# Reading a Predicted Interface: A Minibinder Against Cofilin-1

The target was a cofilin-1-like protein (isoform X1) from Tetrapoda; cofilins bind actin filaments and help take them apart. The binder was an 88-residue minibinder.

Target sequence: MASGVVVSDGVIKMFNDMKVPKSSTPEEVKKRKKAVLFCLSEDKKDIILEEGKEILVGDVGRTVDDLYATFVKMLPDKDCRYALYDAIYETKESKKEDLVFIFWAPESALLKSKMIYARSKDAIKKKRTWIMHEF

Starting binder sequence: QKFIFFFAEIFPFFGDSEEVVEHVLKRLSKYPGNYSEKDFYRYYRYYELFQIMKNLSEDEYDRLLDIDDEEELLKALLEILKKLKKKQ

Computed backbone of the complex, before any changes:
Amino acid sequence: MASGVVVSDGVIKMFNDMKVPKSSTPEEVKKRKKAVLFCLSEDKKDIILEEGKEILVGDVGRTVDDLYATFVKMLPDKDCRYALYDAIYETKESKKEDLVFIFWAPESALLKSKMIYARSKDAIKKKRTWIMHEF
Amino acid sequence: QKFIFFFAEIFPFFGDSEEVVEHVLKRLSKYPGNYSEKDFYRYYRYYELFQIMKNLSEDEYDRLLDIDDEEELLKALLEILKKLKKKQ
């Protein structure tokens, strides 16, 4: 039997919350997630949120001085992680905001762990595709 | 062509902009973990190895899961990558 990994309800909710349109109030905007880590469960059967591993929009400039430095410091040296990161950047034409998926696979992580994470991100991509078509 | 020092893969999640990937990589590469610029080519090699994981059958993947020795596992992955490059 194929042992497909399951994306937990908490992660699915996070995907939907981070898709939310920009019509939110200023207070609601501050509570939006700016960066979130998530991971495989210990038994590798589920993709789950990692408690406390998030940065909120309202934290930036208040408790978080350097978003990129703070985000990188959340990443472990010897373990894999997944992340969603809400990037705001400028092009010559306009200011843009895009949500970026990141697969973190540091050299010191076990090769089998890197392999399992690399394969398991297909479940994330399938759930993303489902969410995109639902709306 | 994207450079990955410490990330195996970065892509826009709900958007379609390639520009965001370059922006994020440029910003995050300023704060690498314990990697140096000399490690760049090792990461590029790992990036290619992990790209094959998309295309493995369940039987091939299950066989790799049974390999406990990391050197044996790496050899198996490199052989798969080599075969894929010859078909191109």

Every structure and every outcome here was computed, not measured, so whether any of these designs really binds is unknown.

Let's start with the site. The binder's one strand, residues 6 to 12, lay along the target strand that runs from D98 to P106, and the two backbones hydrogen-bonded to each other. The binder's helix 1 faced target residues Y68, Y89 and V100. Helices 2 and 3 sat over K114, M115, A118 and R119 on a target helix, and helix 4 covered L110 and L111. The surface was greasy in the middle, with many positive charges around it: K96, K112, K114, R119, K121, K125 and R128.

Each trial changed the best design so far, and a change was carried forward only if the result was predicted to bind better.

## Trial 1: Y31W

Y31 sat in the loop after helix 1. With Y31W introduced, binding to the target was predicted to stay about the same, so the mutation was not carried forward. Y31 had rested against the target's V72; W31 only grazed A69 next door. One aromatic ring had replaced another, and this edge of the interface probably contributed little either way.

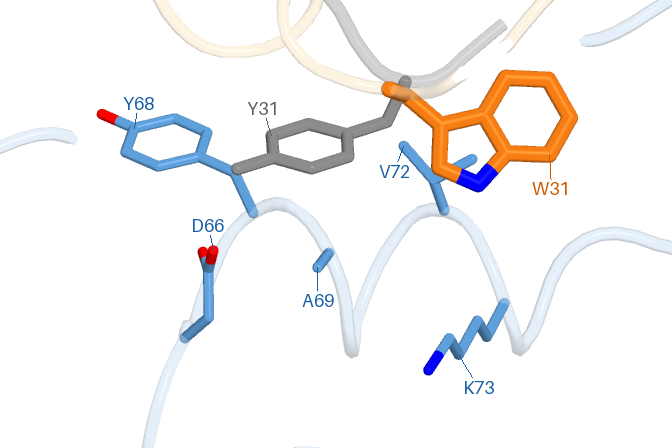
Close-up of Y31W with target residues D66, Y68, A69, V72 and K73; the old side chain is gray, the new one orange and the target's residues blue. The close-ups each come from a single predicted structure, whose polar contacts are dashed; a bond that most other predictions lack is treated as absent in the text.

## Trial 2: M53I and K54M

These two mutations sat side by side at the end of helix 2. The double mutant was predicted to be a tighter binder than the best design so far, and it took that place. I53 kept its contacts with the target's M115 and R119 but let go of A118. K54 had sat close to K125, positive facing positive, and M54 took that charge away. Relief from repulsion is a plausible reason, though the two mutations were never tested apart.

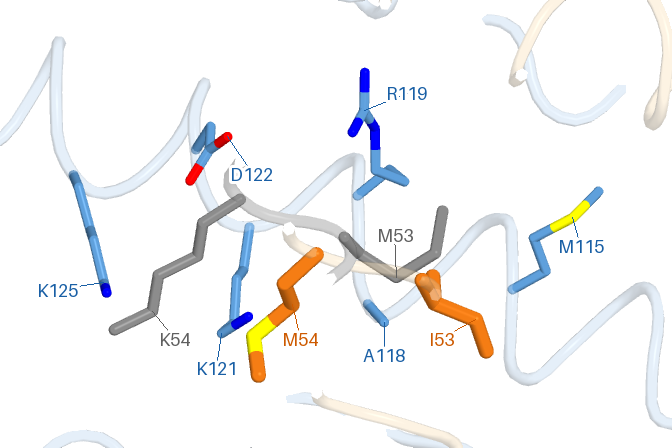
Close-up of M53I and K54M with target residues M115, A118, R119, K121, D122 and K125.

## Trial 3: P12A

P12 closed the binder's strand. Relative to the best design so far, P12A was predicted to make the interaction with the target weaker, and it was dropped. Contacts at the position itself hardly changed: both side chains lay lightly against L99, V100 and R128. The losses came at the strand's other end, where I4 left D77 and W104, and F5 lost its backbone pairing with E107. Proline is stiffer than alanine, so a looser strand may be the cause.

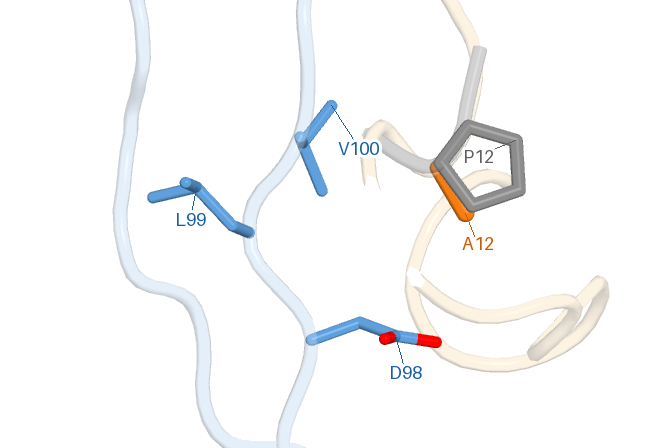
Close-up of P12A with target residues D98, L99 and V100.

## Trial 4: F7Y

F7 sat in the strand, against the target's F103 and A105. According to the prediction, the F7Y variant bound the target no differently from the best design so far, which therefore stayed in place. Y7 kept both contacts and the backbone pairing with A105. Tyrosine is phenylalanine plus a hydroxyl, and that extra group seemed to find nothing to gain or spoil.

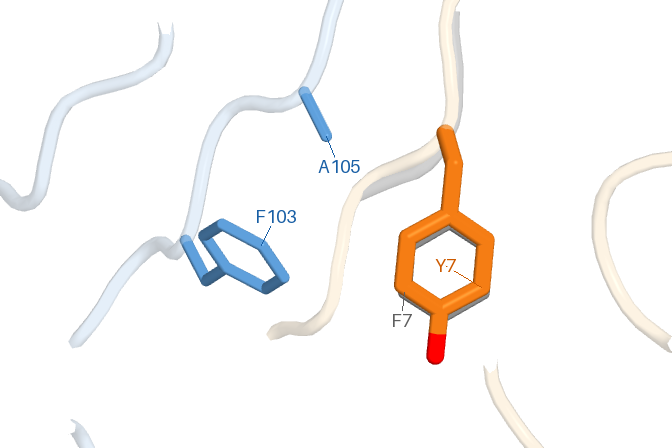
Close-up of F7Y with target residues F103 and A105.

## Trial 5: F6I

F6 was the next residue back along the strand, set against W104 and P106. Predicted binding after F6I was worse than that of the best design so far, and the mutation was not kept. I6 still met W104 but lost P106, and F5 again lost its pairing with E107. Isoleucine is smaller and has no ring to lay against tryptophan, which probably explains part of the loss.

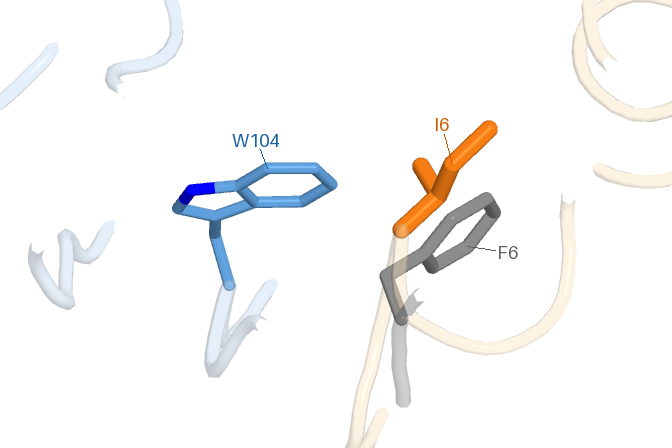
Close-up of F6I with target residue W104, the old binder laid onto the new pose.

## Trial 6: F6I and E19R

Here F6I came back, joined by E19R at the start of helix 1. Under this pair, the interface was predicted to become far weaker, and neither mutation was kept. E19 had touched Y89 and T91 and formed a salt bridge with the target's K96; R19 held none of that firmly. F6I alone had cost less, so E19R probably added harm, as expected when a positive charge replaces a negative one near a lysine.

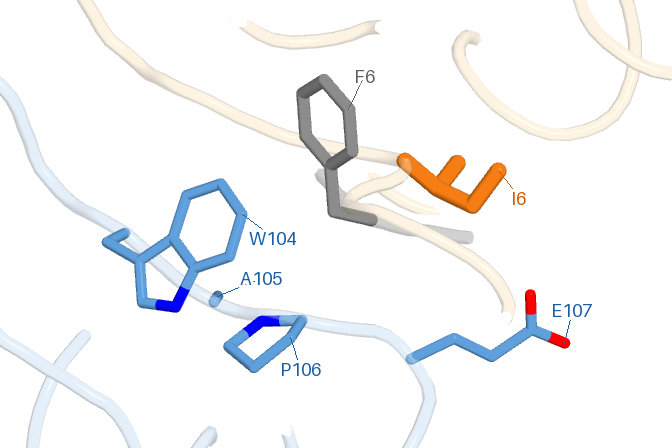
Close-up of F6I with target residues W104, A105, P106 and E107.

## Trial 7: F11K

F11 lay further along the strand, covering F101, K125 and R128. With F11K introduced, binding to the target was predicted to weaken, and the best design so far stood. K11 kept the backbone pairing with F101, but its side chain lost all three contacts. Lysine brings a positive charge towards K125 and R128, where a neutral ring had fitted, so repulsion is a likely reason.

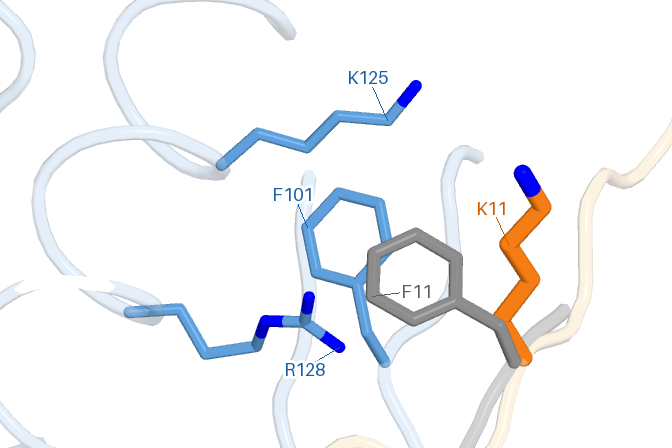
Close-up of F11K with target residues F101, K125 and R128.

## Trial 8: E70L

E70 opened helix 4. The E70L variant was predicted to be a much looser binder than the best design so far, and it was set aside. The side chain of E70 had hydrogen-bonded to the backbone of L111 and K112 while touching L110 and L111. L70 kept only the contact with L111. Leucine cannot make those hydrogen bonds, and that probably mattered more than its greasiness. Y46, in helix 2, also lost its hydrogen bonds to the backbone of A105 and P106.

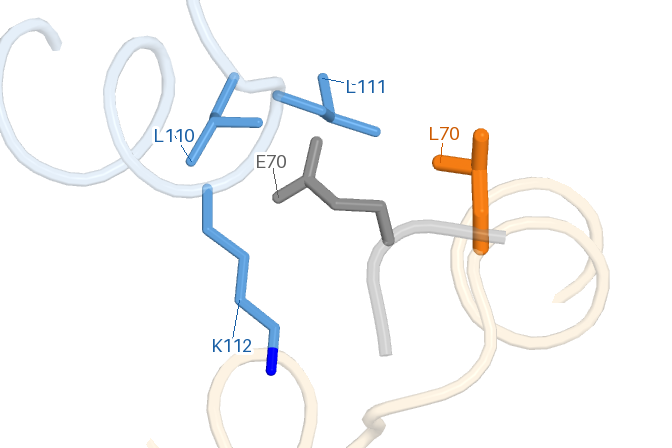
Close-up of E70L with target residues L110, L111 and K112.

## Trial 9: R42Y and I53L

Both mutations were in helix 2. Relative to the best design so far, the pair was predicted to make the interaction with the target far weaker, and it was rejected. R42 had formed a salt bridge with the target's E107, and Y42 reached nothing steadily. L53 held on to M115 but lost R119. Losing a charge pair is an obvious suspect, but this trial cannot divide the blame.

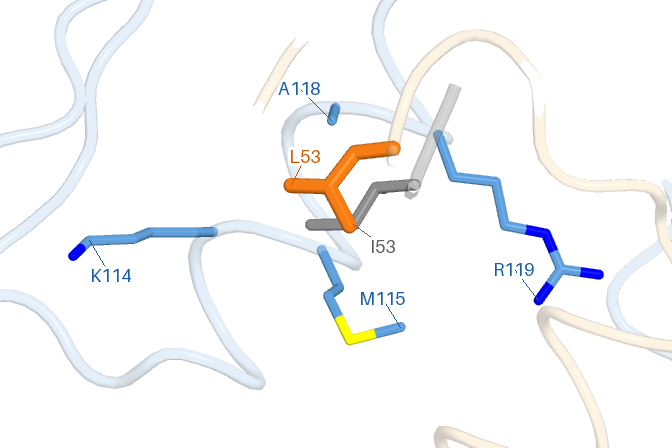
Close-up of I53L with target residues K114, M115, A118 and R119.

## Trial 10: F7L

This was position 7 again, now with a ringless side chain. According to the prediction, the F7L variant bound the target worse than the best design so far, and it went no further. L7 only brushed I102, F103 and W104, and the backbone pairing with A105 passed to F6. Y7 had held its place in Trial 4, so the aromatic ring itself may be what anchors this position.

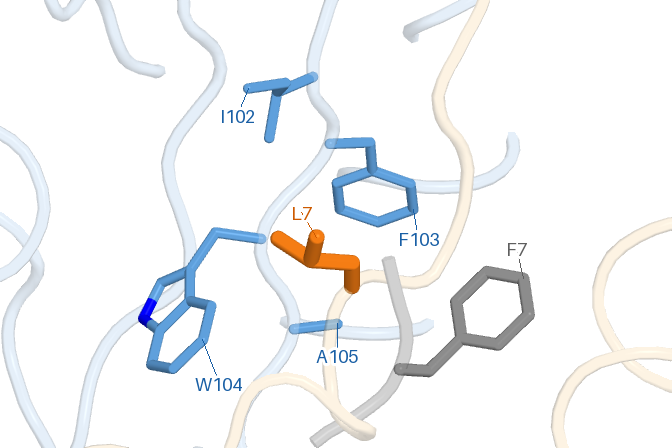
Close-up of F7L with target residues I102, F103, W104 and A105.

## Trial 11: F11L and L65F

One mutation was in the strand, the other in helix 3. Predicted binding after F11L and L65F was worse than that of the best design so far, and neither was kept. L11 stayed against F101 and K125 but lost R128, while F65 gained a contact with K112. Nearby, F13 let go of F101 and I124. The smaller side chain at position 11 may have left a gap, but the two effects cannot be separated.

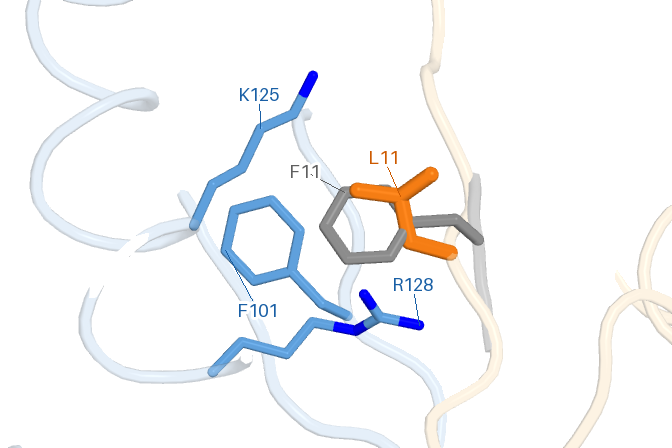
Close-up of F11L with target residues F101, K125 and R128.

## Trial 12: E19W

Position 19 returned, with E19W on its own. Under E19W, the interface with the target was predicted to become weaker, so E19 stayed. W19 still lay against Y89 but lost T91 and the salt bridge with K96. An uncharged ring cannot pair with a lysine as glutamate does, which is a reasonable explanation.

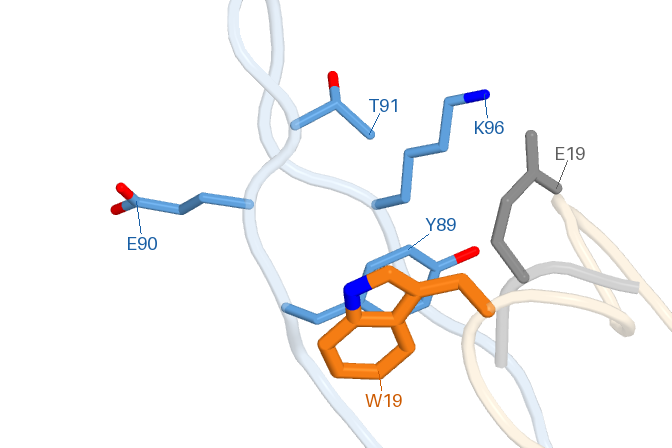
Close-up of E19W with target residues Y89, E90, T91 and K96.

## Trial 13: F7M

With F7M introduced, binding to the target was predicted to weaken, and F7 was retained. M7 turned to I102 and lost F103, A105 and the backbone pairing. Methionine is greasy but has no ring, so this fits the pattern of F7L and F7Y.

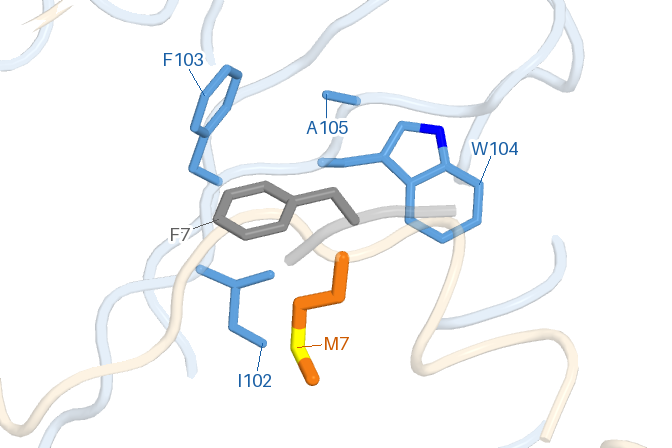
Close-up of F7M with target residues I102, F103, W104 and A105.

## Trial 14: F5W and V24K

F5 came just before the strand, and V24 was in helix 1. The double mutant was predicted to be a far looser binder than the best design so far, and it was dropped. The whole pose shifted. W5 lost F5's pairing with E107, and K24 lost V24's contact with V100. Putting a charge against a greasy valine is unfavorable, but the trial doesn't show which mutation did the damage.

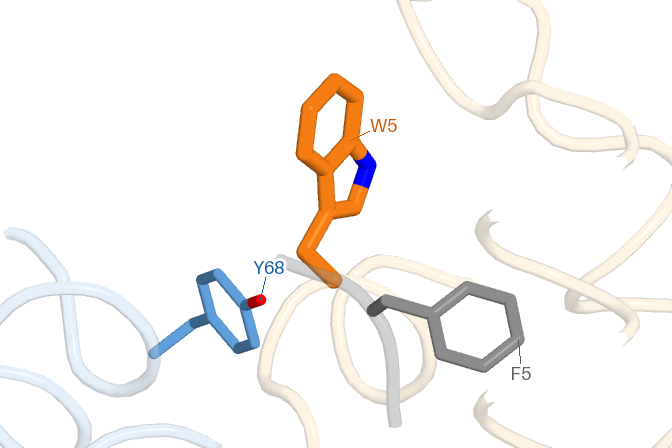
Close-up of F5W with target residue Y68, the old binder laid onto the new pose.

## Trial 15: V20I and H23V

Both mutations were in helix 1. Relative to the best design so far, they were predicted to make the interaction with the target weaker, and neither was kept. Yet I20 kept V20's contacts and added A87, and V23 still touched Y89. The losses were far away, where I4 and F5 came off D77, W104 and E107. The local contacts don't explain this result.

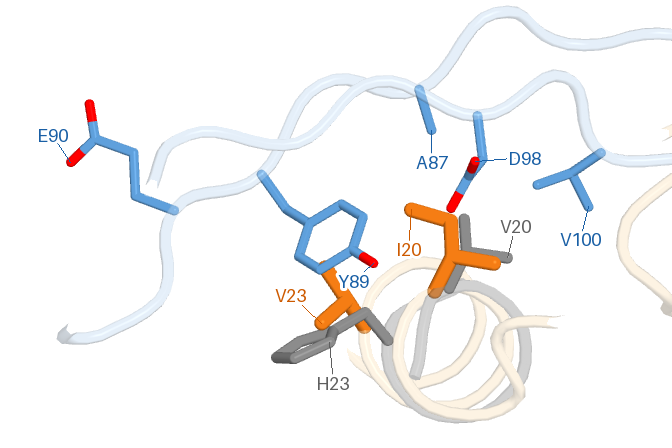
Close-up of V20I and H23V with target residues A87, Y89, E90, D98 and V100.

## Trial 16: F6I and Y46R

F6I appeared once more, this time with Y46R in helix 2. According to the prediction, this variant bound the target far worse than the best design so far, which stayed in place. The side chain of Y46 had hydrogen-bonded to K114 and to the backbone of A105 and P106; R46 found no steady partner. F6I alone had cost less, so Y46R probably did harm of its own, perhaps because arginine and K114 are both positive.

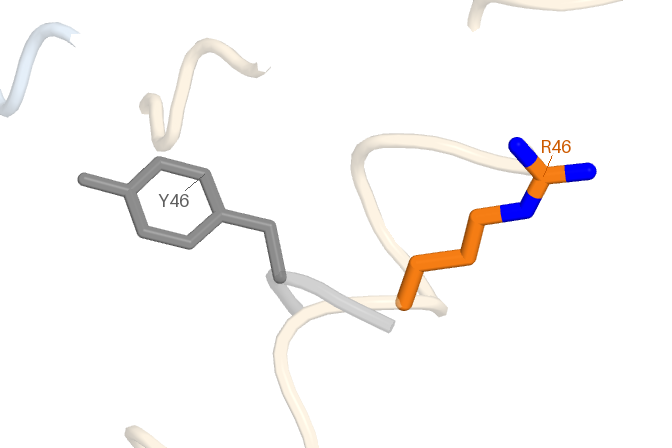
Close-up of Y46R, the old binder laid onto the new pose, with no target residue close enough to be drawn.

## Trial 17: A8V and M54G

A8 was in the strand, and M54 ended helix 2. Predicted binding after A8V and M54G was worse than that of the best design so far, and both were discarded. V8 brushed F103 just as A8 had. G54 lost the backbone hydrogen bond to R119. Glycine has no side chain and loosens a helix, which may have contributed, though the pair was tested only together.

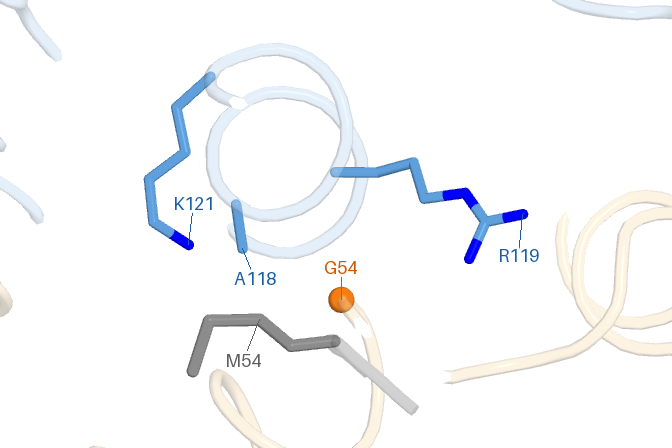
Close-up of M54G with target residues A118, R119 and K121.

## Trial 18: F50M

F50 sat mid-helix 2, touching F103, A105, K114 and A118. Under F50M, the interface with the target was predicted to become stronger, and this became the best design so far. M50 gave up only A118. Around it, I53 gained K114 but lost R119, and L56 gained M115. Methionine is slimmer and more flexible than phenylalanine, so it may have let its neighbors settle closer.

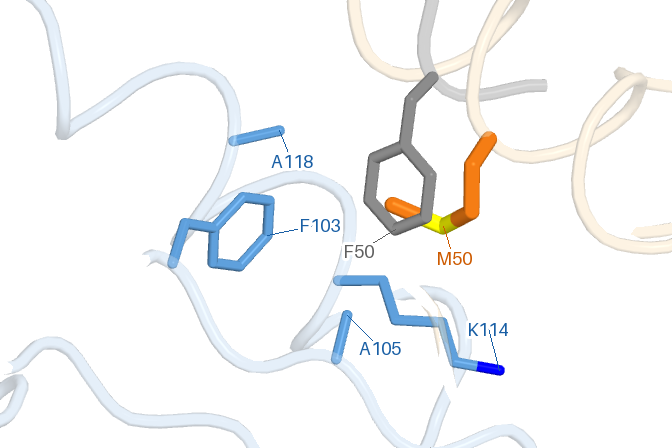
Close-up of F50M with target residues F103, A105, K114 and A118.

## Trial 19: F6I

F6I was now tried on the design carrying M50. With it introduced, binding to the target was again predicted to weaken, and F6 stayed. I6 barely reached W104 and lost P106, and F5 lost E107. The same reading holds as before: isoleucine offers less surface and no ring.

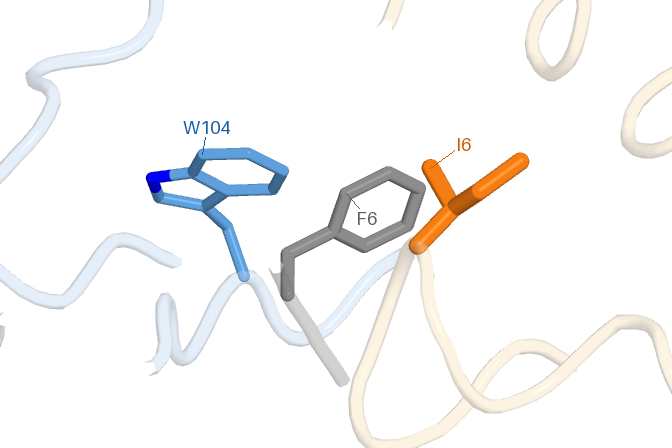
Close-up of F6I with target residue W104, the old binder laid onto the new pose.

## The final design

The best design overall was the one from Trial 18, carrying M53I, K54M and F50M. It was predicted to bind far better than the starting design.

Final binder sequence: QKFIFFFAEIFPFFGDSEEVVEHVLKRLSKYPGNYSEKDFYRYYRYYELMQIIMNLSEDEYDRLLDIDDEEELLKALLEILKKLKKKQ

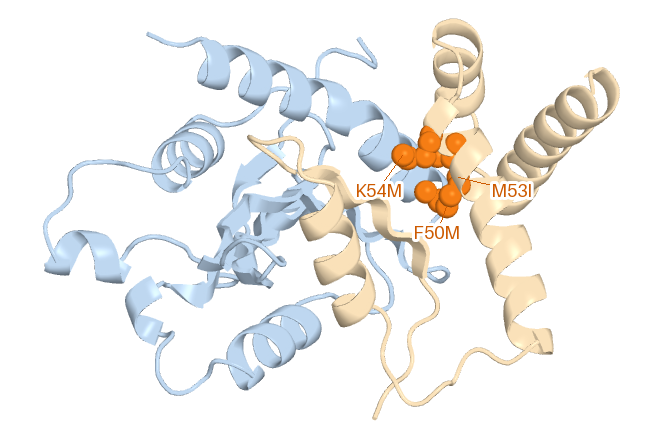
The whole final complex, with the target in pale blue, the binder in pale orange and the side chains that differ from the start as orange spheres.

## What this target wants from a binder

The predictions favor a strand that pairs with the target's edge from L99 to E107 and carries aromatic rings. Position 7 accepted phenylalanine or tyrosine but not leucine or methionine. Position 6 wanted phenylalanine over isoleucine, against W104 and P106. Position 11 favored phenylalanine over lysine, and probably over leucine. P12 was worth keeping.

On the helices, well-placed polar groups mattered. E70 was predicted to be much better than leucine, beside the backbone of L111 and K112. E19 suited the neighborhood of K96, although that salt bridge was not present in every model, the final one included. Y46 and R42 looked valuable near K114 and E107, but they were changed only alongside other mutations.

In helix 2, methionine was favored over phenylalanine at position 50, and isoleucine with methionine was favored over the original pair at 53 and 54.

What to avoid, above all, is added positive charge: this face of the target is already rich in lysine and arginine, and no mutation that introduced a lysine or arginine was predicted to help.